# Reviewing a minibinder interface on Endonuclease VII

The binder covers two adjoining surfaces of Endonuclease VII: a helical face rich in charged side chains, and a small patch of strands with a cysteine-bearing loop. It is a 92-residue minibinder that approaches them with two helices, their neighbouring loops and a pair of strands. Binding has not been measured, and every structure and outcome described here is a computational prediction.

Target sequence: MYSLNHNKPKSSQTATPSKYPQGHFKDKKCKCCNLVFKPKSPAELYCSDRCKDRGIQTAYLMRSYGITLDDYEEMLESQKGLCKICGTEGFAMNPKVHKIKLVVDHCRTKGNVRGLLCHNCNRALGLLKDNVKSLQAAIEYLNV

Starting binder: GNEELLDALRKVKKALRAKKNRSMDEKFIIDMLSGPIEYFEEALEEGKKPKAKAGLTLKKSTKKEVRLELKKDGKTYTITVDAKGNATVRVN

Computed backbone of the complex, before any changes:
């Protein structure tokens, strides 16, 4: 029968990582909220799981669209959590990477964000090349 | 106290969100405030006393003005919300 491993905390200020919770690591500023916290390891960047989730999502949104998670949440609130076209809640396409359910849609010409769409509505606009005349023709076609 | 700080954080976030042409710094400040707001909200709901937070200081909280100081990346930002709810940001 194998005995349980014990975490024995002796973290110096050298670059050696520690898995032990009793280590005396320097206080850090949380990368998400900038508040001071005591990290559990030298590599920890966030003061909580909530801030970690926020920070990861903001990093994704900033890389992809140049917006923060708060910008996204503001749009989501204004749309009552629903796709701006079809009114569905959407779903996370890759929940292991991020938990974003609605896609950020932005105008390729102006560069501005137009709103949040479900994957289907976003792709439908893309397949019709964001072309208003094509979309209007599609409406007329369906009304025959 | 902590309720006063939470109320100030909410006012500052609301006022910054109301600006039409937010700078990138203002966007990051708003995003940074969401964590502390939720932390203080959870602590108060649970009846706990939240810890003091370095780098975030309430300088003034009156009917005429809320003034919040935030330290980020070696800079000090002063956010002032006037009685009408308009936010201004000053950097030192």

Each mutant is made from, and compared with, the best design so far. Mutations always refer to the binder.

## The charged side of helix 2

D31V is predicted to be strongly deleterious. The binder's Asp31 forms a salt bridge with target Arg54, hydrogen-bonds to Thr58 and the backbone of Asp70, and rests against Thr68 and Asp70. Valine can make none of those polar bonds, which probably explains why the mutant has no reliable binding mode.

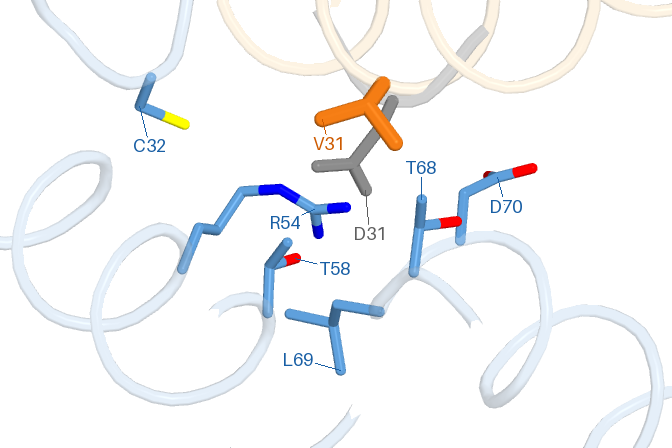
D31V overlaid on the earlier pose near Arg54, Thr58 and Asp70, with the old side chain gray, the new one orange and target residues blue. Dashes in these pictures mark polar contacts in a single prediction; only those that persist from model to model count as bonds in the text.

The charge reversal E38K is also predicted to be severely deleterious. Binder Glu38 pairs with target Arg50, so lysine likely turns an attraction into a repulsion.

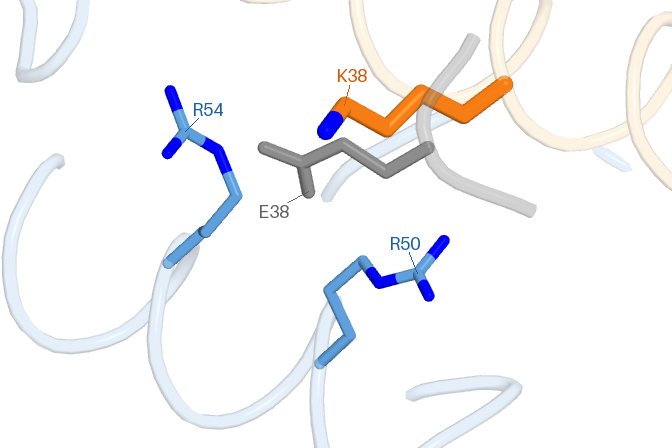
E38K with target Arg50 and Arg54.

## Strand 2 and the start of helix 2

For L70V, the prediction is neutral. Binder Leu70 only grazes target Asn34, and the smaller valine makes no lasting contact, so little seems to be at stake. Leucine stays.

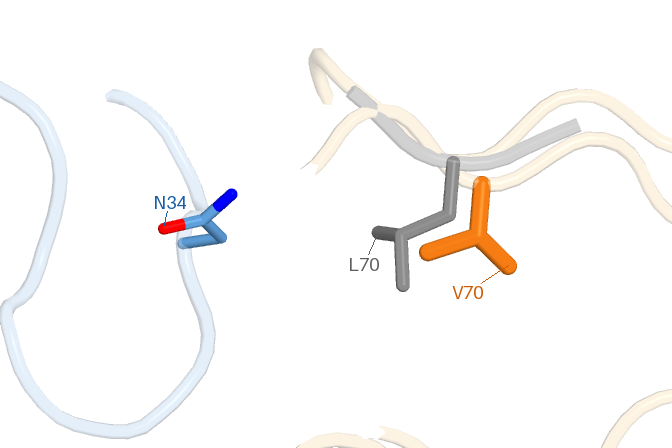
L70V beside target Asn34.

F28M is predicted to be beneficial and is carried forward. Binder Phe28 lies against target Met62 and Thr68, whereas methionine just brushes Thr68. The binder shifts: its Glu38 exchanges a salt bridge with target Arg50 for one with Arg54, also nearing the like-charged Glu73, and its Arg22 loses the bridge to target Asp71. The gain may come from this repositioning, since the methionine itself contributes little contact.

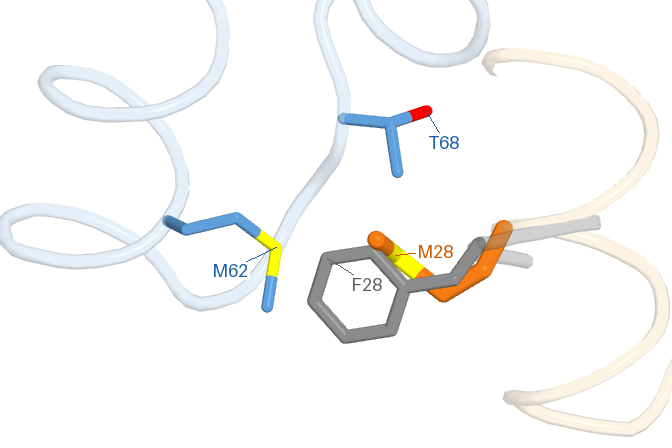
F28M with target Met62 and Thr68.

## Helix 2 and the loops

Together, R22W, E38M, E42Q and D73Y are predicted to be highly deleterious. Three salt bridges go at once: binder Arg22 to target Glu74, Glu38 to Arg54, and Glu42 to Arg50. Binder Asp73 only skims target Asn34. Lost charge pairing is a plausible cause, though no single mutation can be blamed.

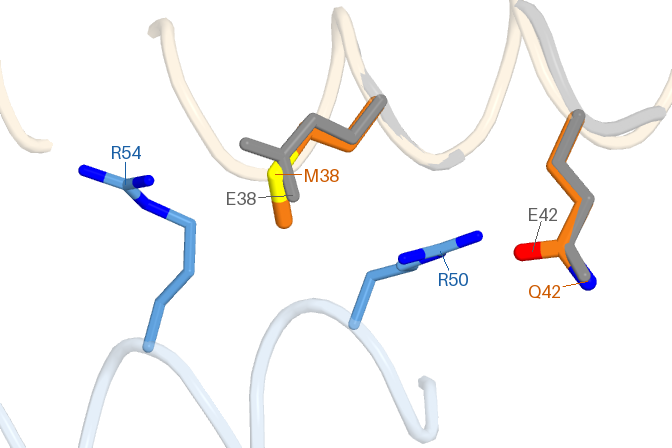
E38M and E42Q overlaid on the earlier pose, with target Arg50 and Arg54.

G55T comes out as strongly deleterious in the prediction, with no dependable placement on the target. Binder Gly55 sits in a loop and scarcely reaches target Leu35, so its contacts do not explain the loss.

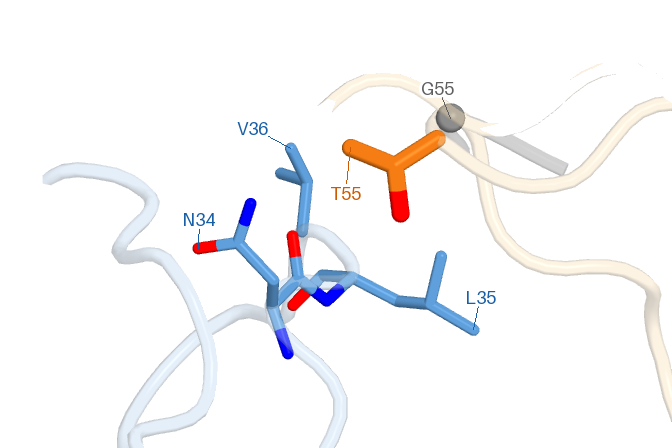
G55T overlaid on the earlier pose, with target Asn34, Leu35 and Val36.

The combination of K27Q, D31E, P36A and K53R is predicted to be very deleterious. Binder Lys27 lightly touches target Thr68 and Asp71, Pro36 rests on Cys33, and Lys53 on Leu35. Glutamate keeps the charge of binder Asp31, but its extra carbon could misplace the hydrogen bonds. The other mutations leave that explanation uncertain.

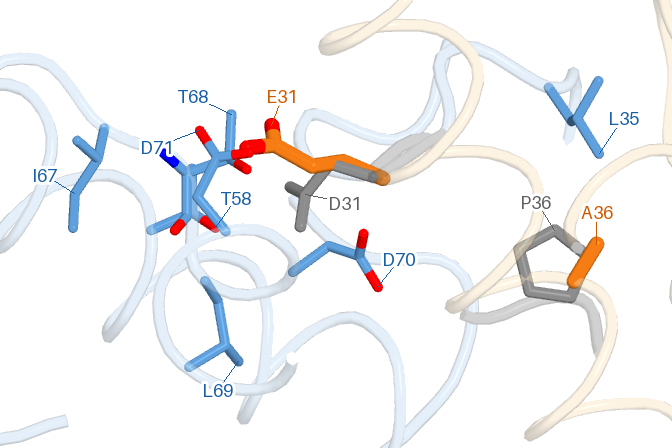
D31E and P36A overlaid on the earlier pose, near target Leu35, Thr58 and Asp70.

D31G, too, is predicted to be severely deleterious. Glycine removes the side chain that links target Arg54, Thr58 and Asp70. It adds no bulk, which suggests that crowding alone cannot account for the valine result.

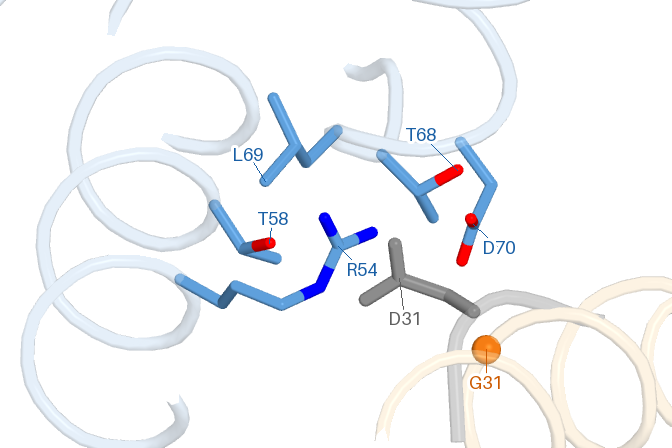
D31G with target Arg54, Thr58, Thr68 and Asp70.

## Helix 1 and the loop after it

A strongly deleterious effect is predicted for R17Y. Binder Arg17 bridges target Asp70 and Glu77 while lying along Glu74. Tyrosine brings no positive charge to this acidic cluster, the likely reason that the complex becomes uncertain.

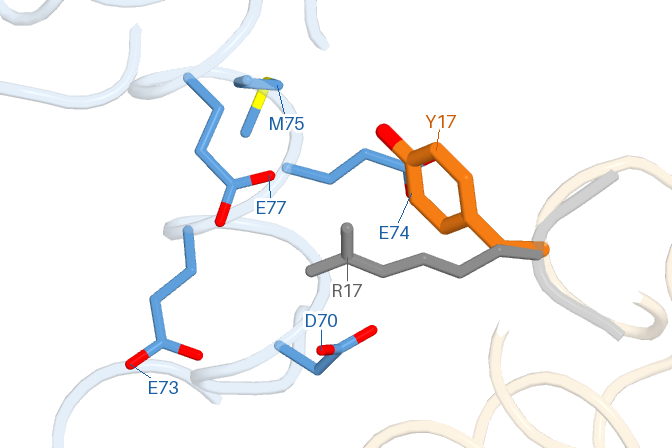
R17Y overlaid on the earlier pose, with target Asp70, Glu74 and Glu77.

R22P is likewise predicted to be highly deleterious. Proline removes the salt bridge from binder Arg22 to target Glu74 and restricts the loop's backbone; either could matter.

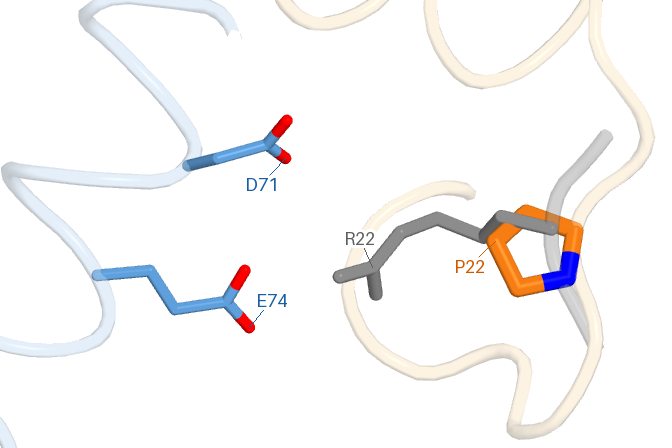
R22P overlaid on the earlier pose, with target Asp71 and Glu74.

The mutant carrying R17K, P36A, L56Q and D73E is predicted to be very deleterious. Lysine preserves the charge at binder position 17, but may not span two target carboxylates as arginine's broad guanidinium group does. The binder's Pro36 contact with target Cys33, Leu56 contact with Leu35 and faint Asp73 contact with Asn34 are also altered, so the cause is unresolved.

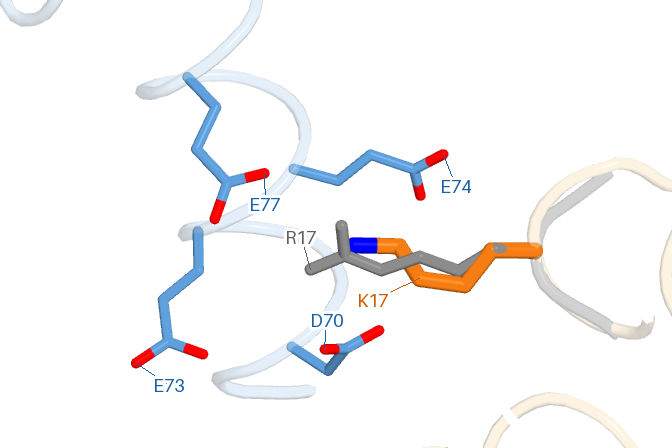
R17K overlaid on the earlier pose, with target Asp70, Glu74 and Glu77.

## The middle of helix 2

M32Y is predicted to be strongly deleterious. Binder Met32 fits against target Cys33 and Asn34, and a rigid aromatic ring may be unable to follow that surface as flexible methionine does.

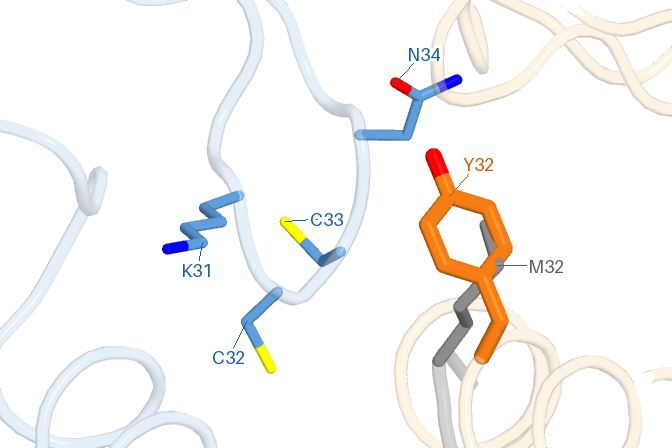
M32Y with target Cys32, Cys33 and Asn34.

With D31K, the predicted effect is again severely deleterious. A long, positive side chain replaces the carboxylate that pairs with target Arg54 and accepts hydrogen bonds. As with valine and glycine, losing that network is the simplest explanation.

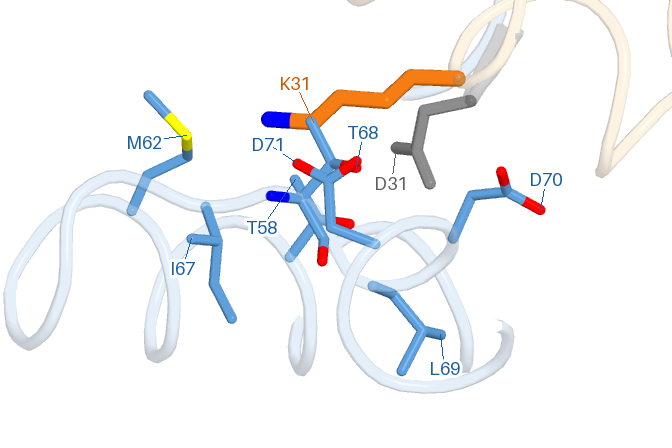
D31K overlaid on the earlier pose, with target Thr58, Thr68 and Asp70.

D31I, Y39E, K53L and K72T are jointly predicted to be highly deleterious. Binder Tyr39 rests on target Ser48, Lys53 on Leu35, and Lys72 grazes Asn34. Given the single mutants at position 31, removing the aspartate could be enough, so little can be learned about the other three.

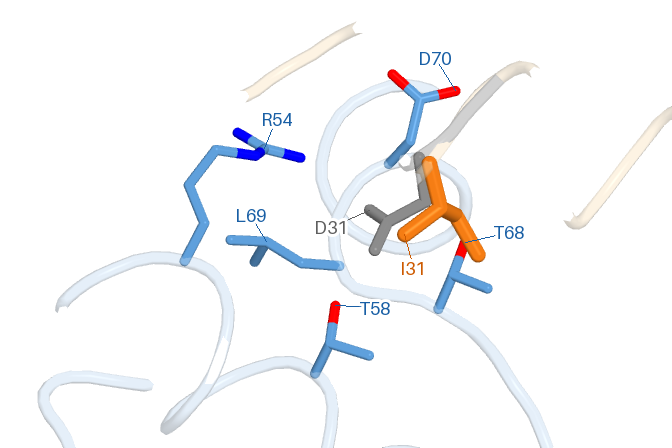
D31I overlaid on the earlier pose, with target Arg54, Thr58 and Asp70.

P36R is predicted to be beneficial and joins F28M in the best design so far. Binder Pro36 simply sits against target Cys33. Arginine hydrogen-bonds to the backbone of Cys33 and Asn34 and lies across Leu35, probably making better use of exposed carbonyl groups, to which proline cannot donate.

Elsewhere, binder Arg22 regains its bridge to target Asp71, Met24 meets Met62, and Ser34 trades contact with Arg54 for a hydrogen bond to Asp70. Binder Lys53 and Leu56 leave target Leu35.

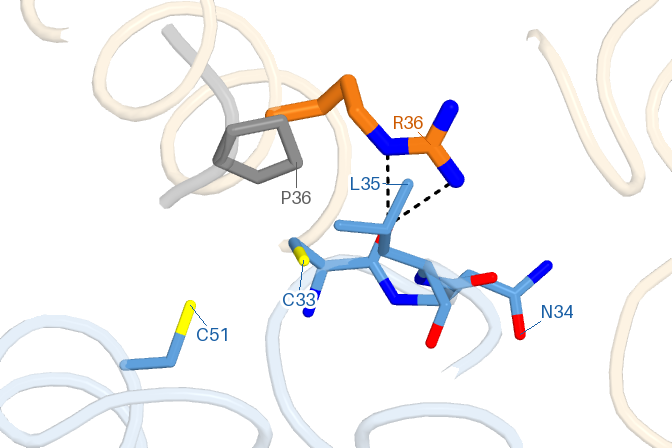
P36R with target Cys33, Asn34 and Leu35.

## The target's strand patch and the helix beside it

K51I is predicted to be neutral and is not kept. Binder Lys51 only brushes target Leu35 and Val36, and isoleucine brushes just Leu35. The position seems too peripheral for a hydrophobic side chain to add useful packing.

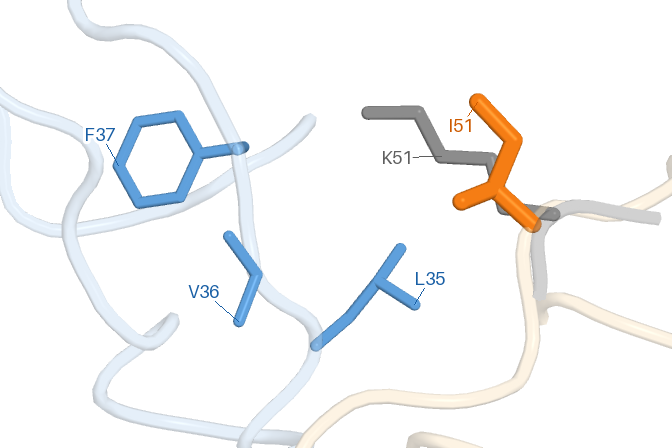
K51I with target Leu35, Val36 and Phe37.

Combining K27I, D31E, G35R and K51R is predicted to be strongly deleterious. Binder Lys27 and Lys51 make only glancing contacts. Glutamate may again disturb the bonds of binder Asp31, while arginine replaces Gly35 close to target Cys32, Cys33 and Arg54, risking crowding and repulsion. These effects cannot be separated.

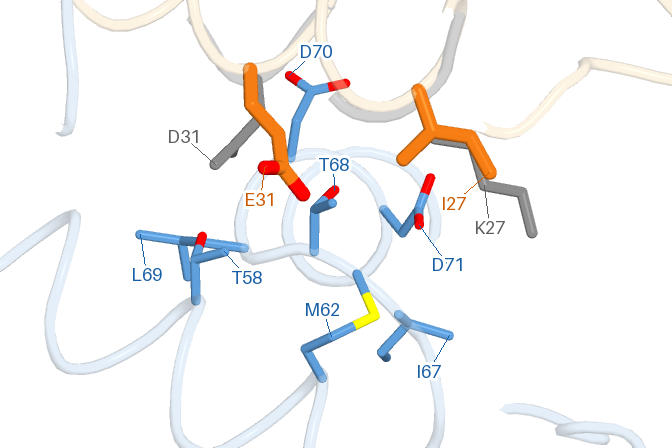
D31E and K27I overlaid on the earlier pose, with target Thr58, Thr68, Asp70 and Asp71.

The set D25E, K51I, A54P and G55T is predicted to be beneficial, and all four are kept. Binder position 25 has no persistent target contact before or after, Ile51 skims target Leu35, and Pro54 retains alanine's contact with Val36. Where glycine had no steady partner, binder Thr55 now lies against target Lys29 and hydrogen-bonds to the backbone of Asn34.

G55T was strongly deleterious on its own in an earlier design, so context evidently matters. The neighbouring proline might shape the loop to suit it, or Arg36 might have changed its surroundings. No mutation can take sole credit.

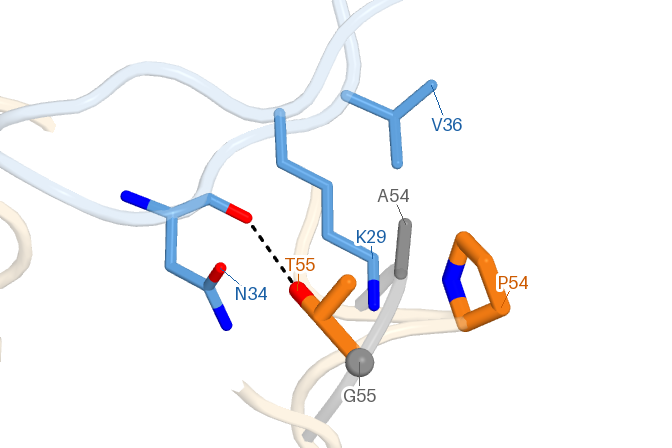
A54P and G55T with target Lys29, Asn34 and Val36.

For D31L, M32G, L70Q and K72E, the prediction is severely deleterious. The binder gives up the polar network of Asp31 and the packing of Met32 on target Cys33 and Asn34. Its Leu70 and Lys72, which graze and rest on target Asn34 respectively, change too. The first two losses are the likeliest causes, judging from the single mutants.

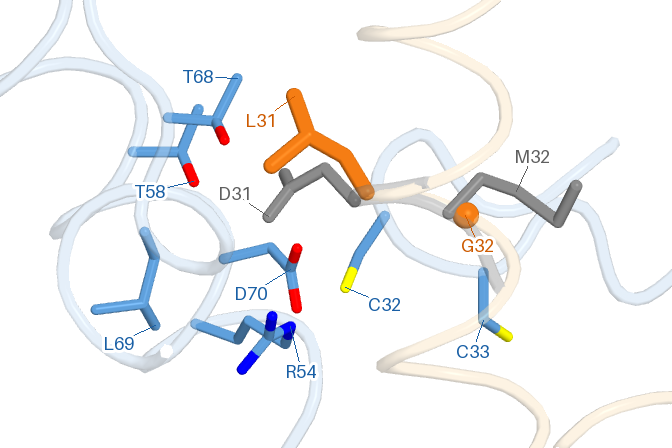
D31L and M32G overlaid on the earlier pose, with target Cys33, Arg54, Thr58 and Asp70.

## What the target asks of a binder

The best design overall carries D25E, F28M, P36R, K51I, A54P and G55T. It is predicted to be far better than the start, with a confidently modelled interface.

Final binder: GNEELLDALRKVKKALRAKKNRSMEEKMIIDMLSGRIEYFEEALEEGKKPIAKPTLTLKKSTKKEVRLELKKDGKTYTITVDAKGNATVRVN

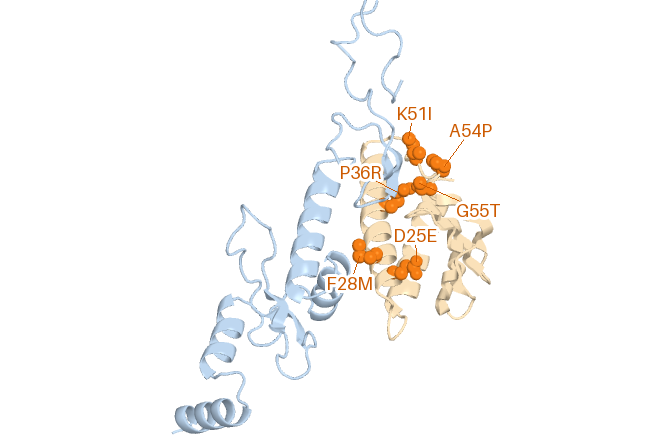
The final complex, with the target pale blue, the binder pale orange and side chains that differ from the start as orange spheres.

On the helical face, the predictions favor matched charges. Binder Asp31 links target Arg54, Thr58 and Asp70, and every mutant that replaces it fares far worse, although glutamate, isoleucine and leucine appear only in combinations. Binder Arg17 and Arg22, alongside Lys13, suit the acidic stretch of target Asp70, Asp71, Glu74 and Glu77. Binder Glu38 and Glu42 answer target Arg54 and Arg50. At binder position 28, methionine is preferred to phenylalanine.

On the strand patch, the predictions favor close packing and hydrogen bonds to the target's backbone. Binder Met32 and Arg36 provide these around target Cys33 and Asn34, joined by the backbone of binder Lys71 and by Thr55, which is supported only in the context of the final design. Binder positions 51 and 70 tolerate the single substitutions tried. The changes to avoid are replacing Asp31, removing the arginines at 17 or 22, reversing the charge at 38 and putting tyrosine at 32.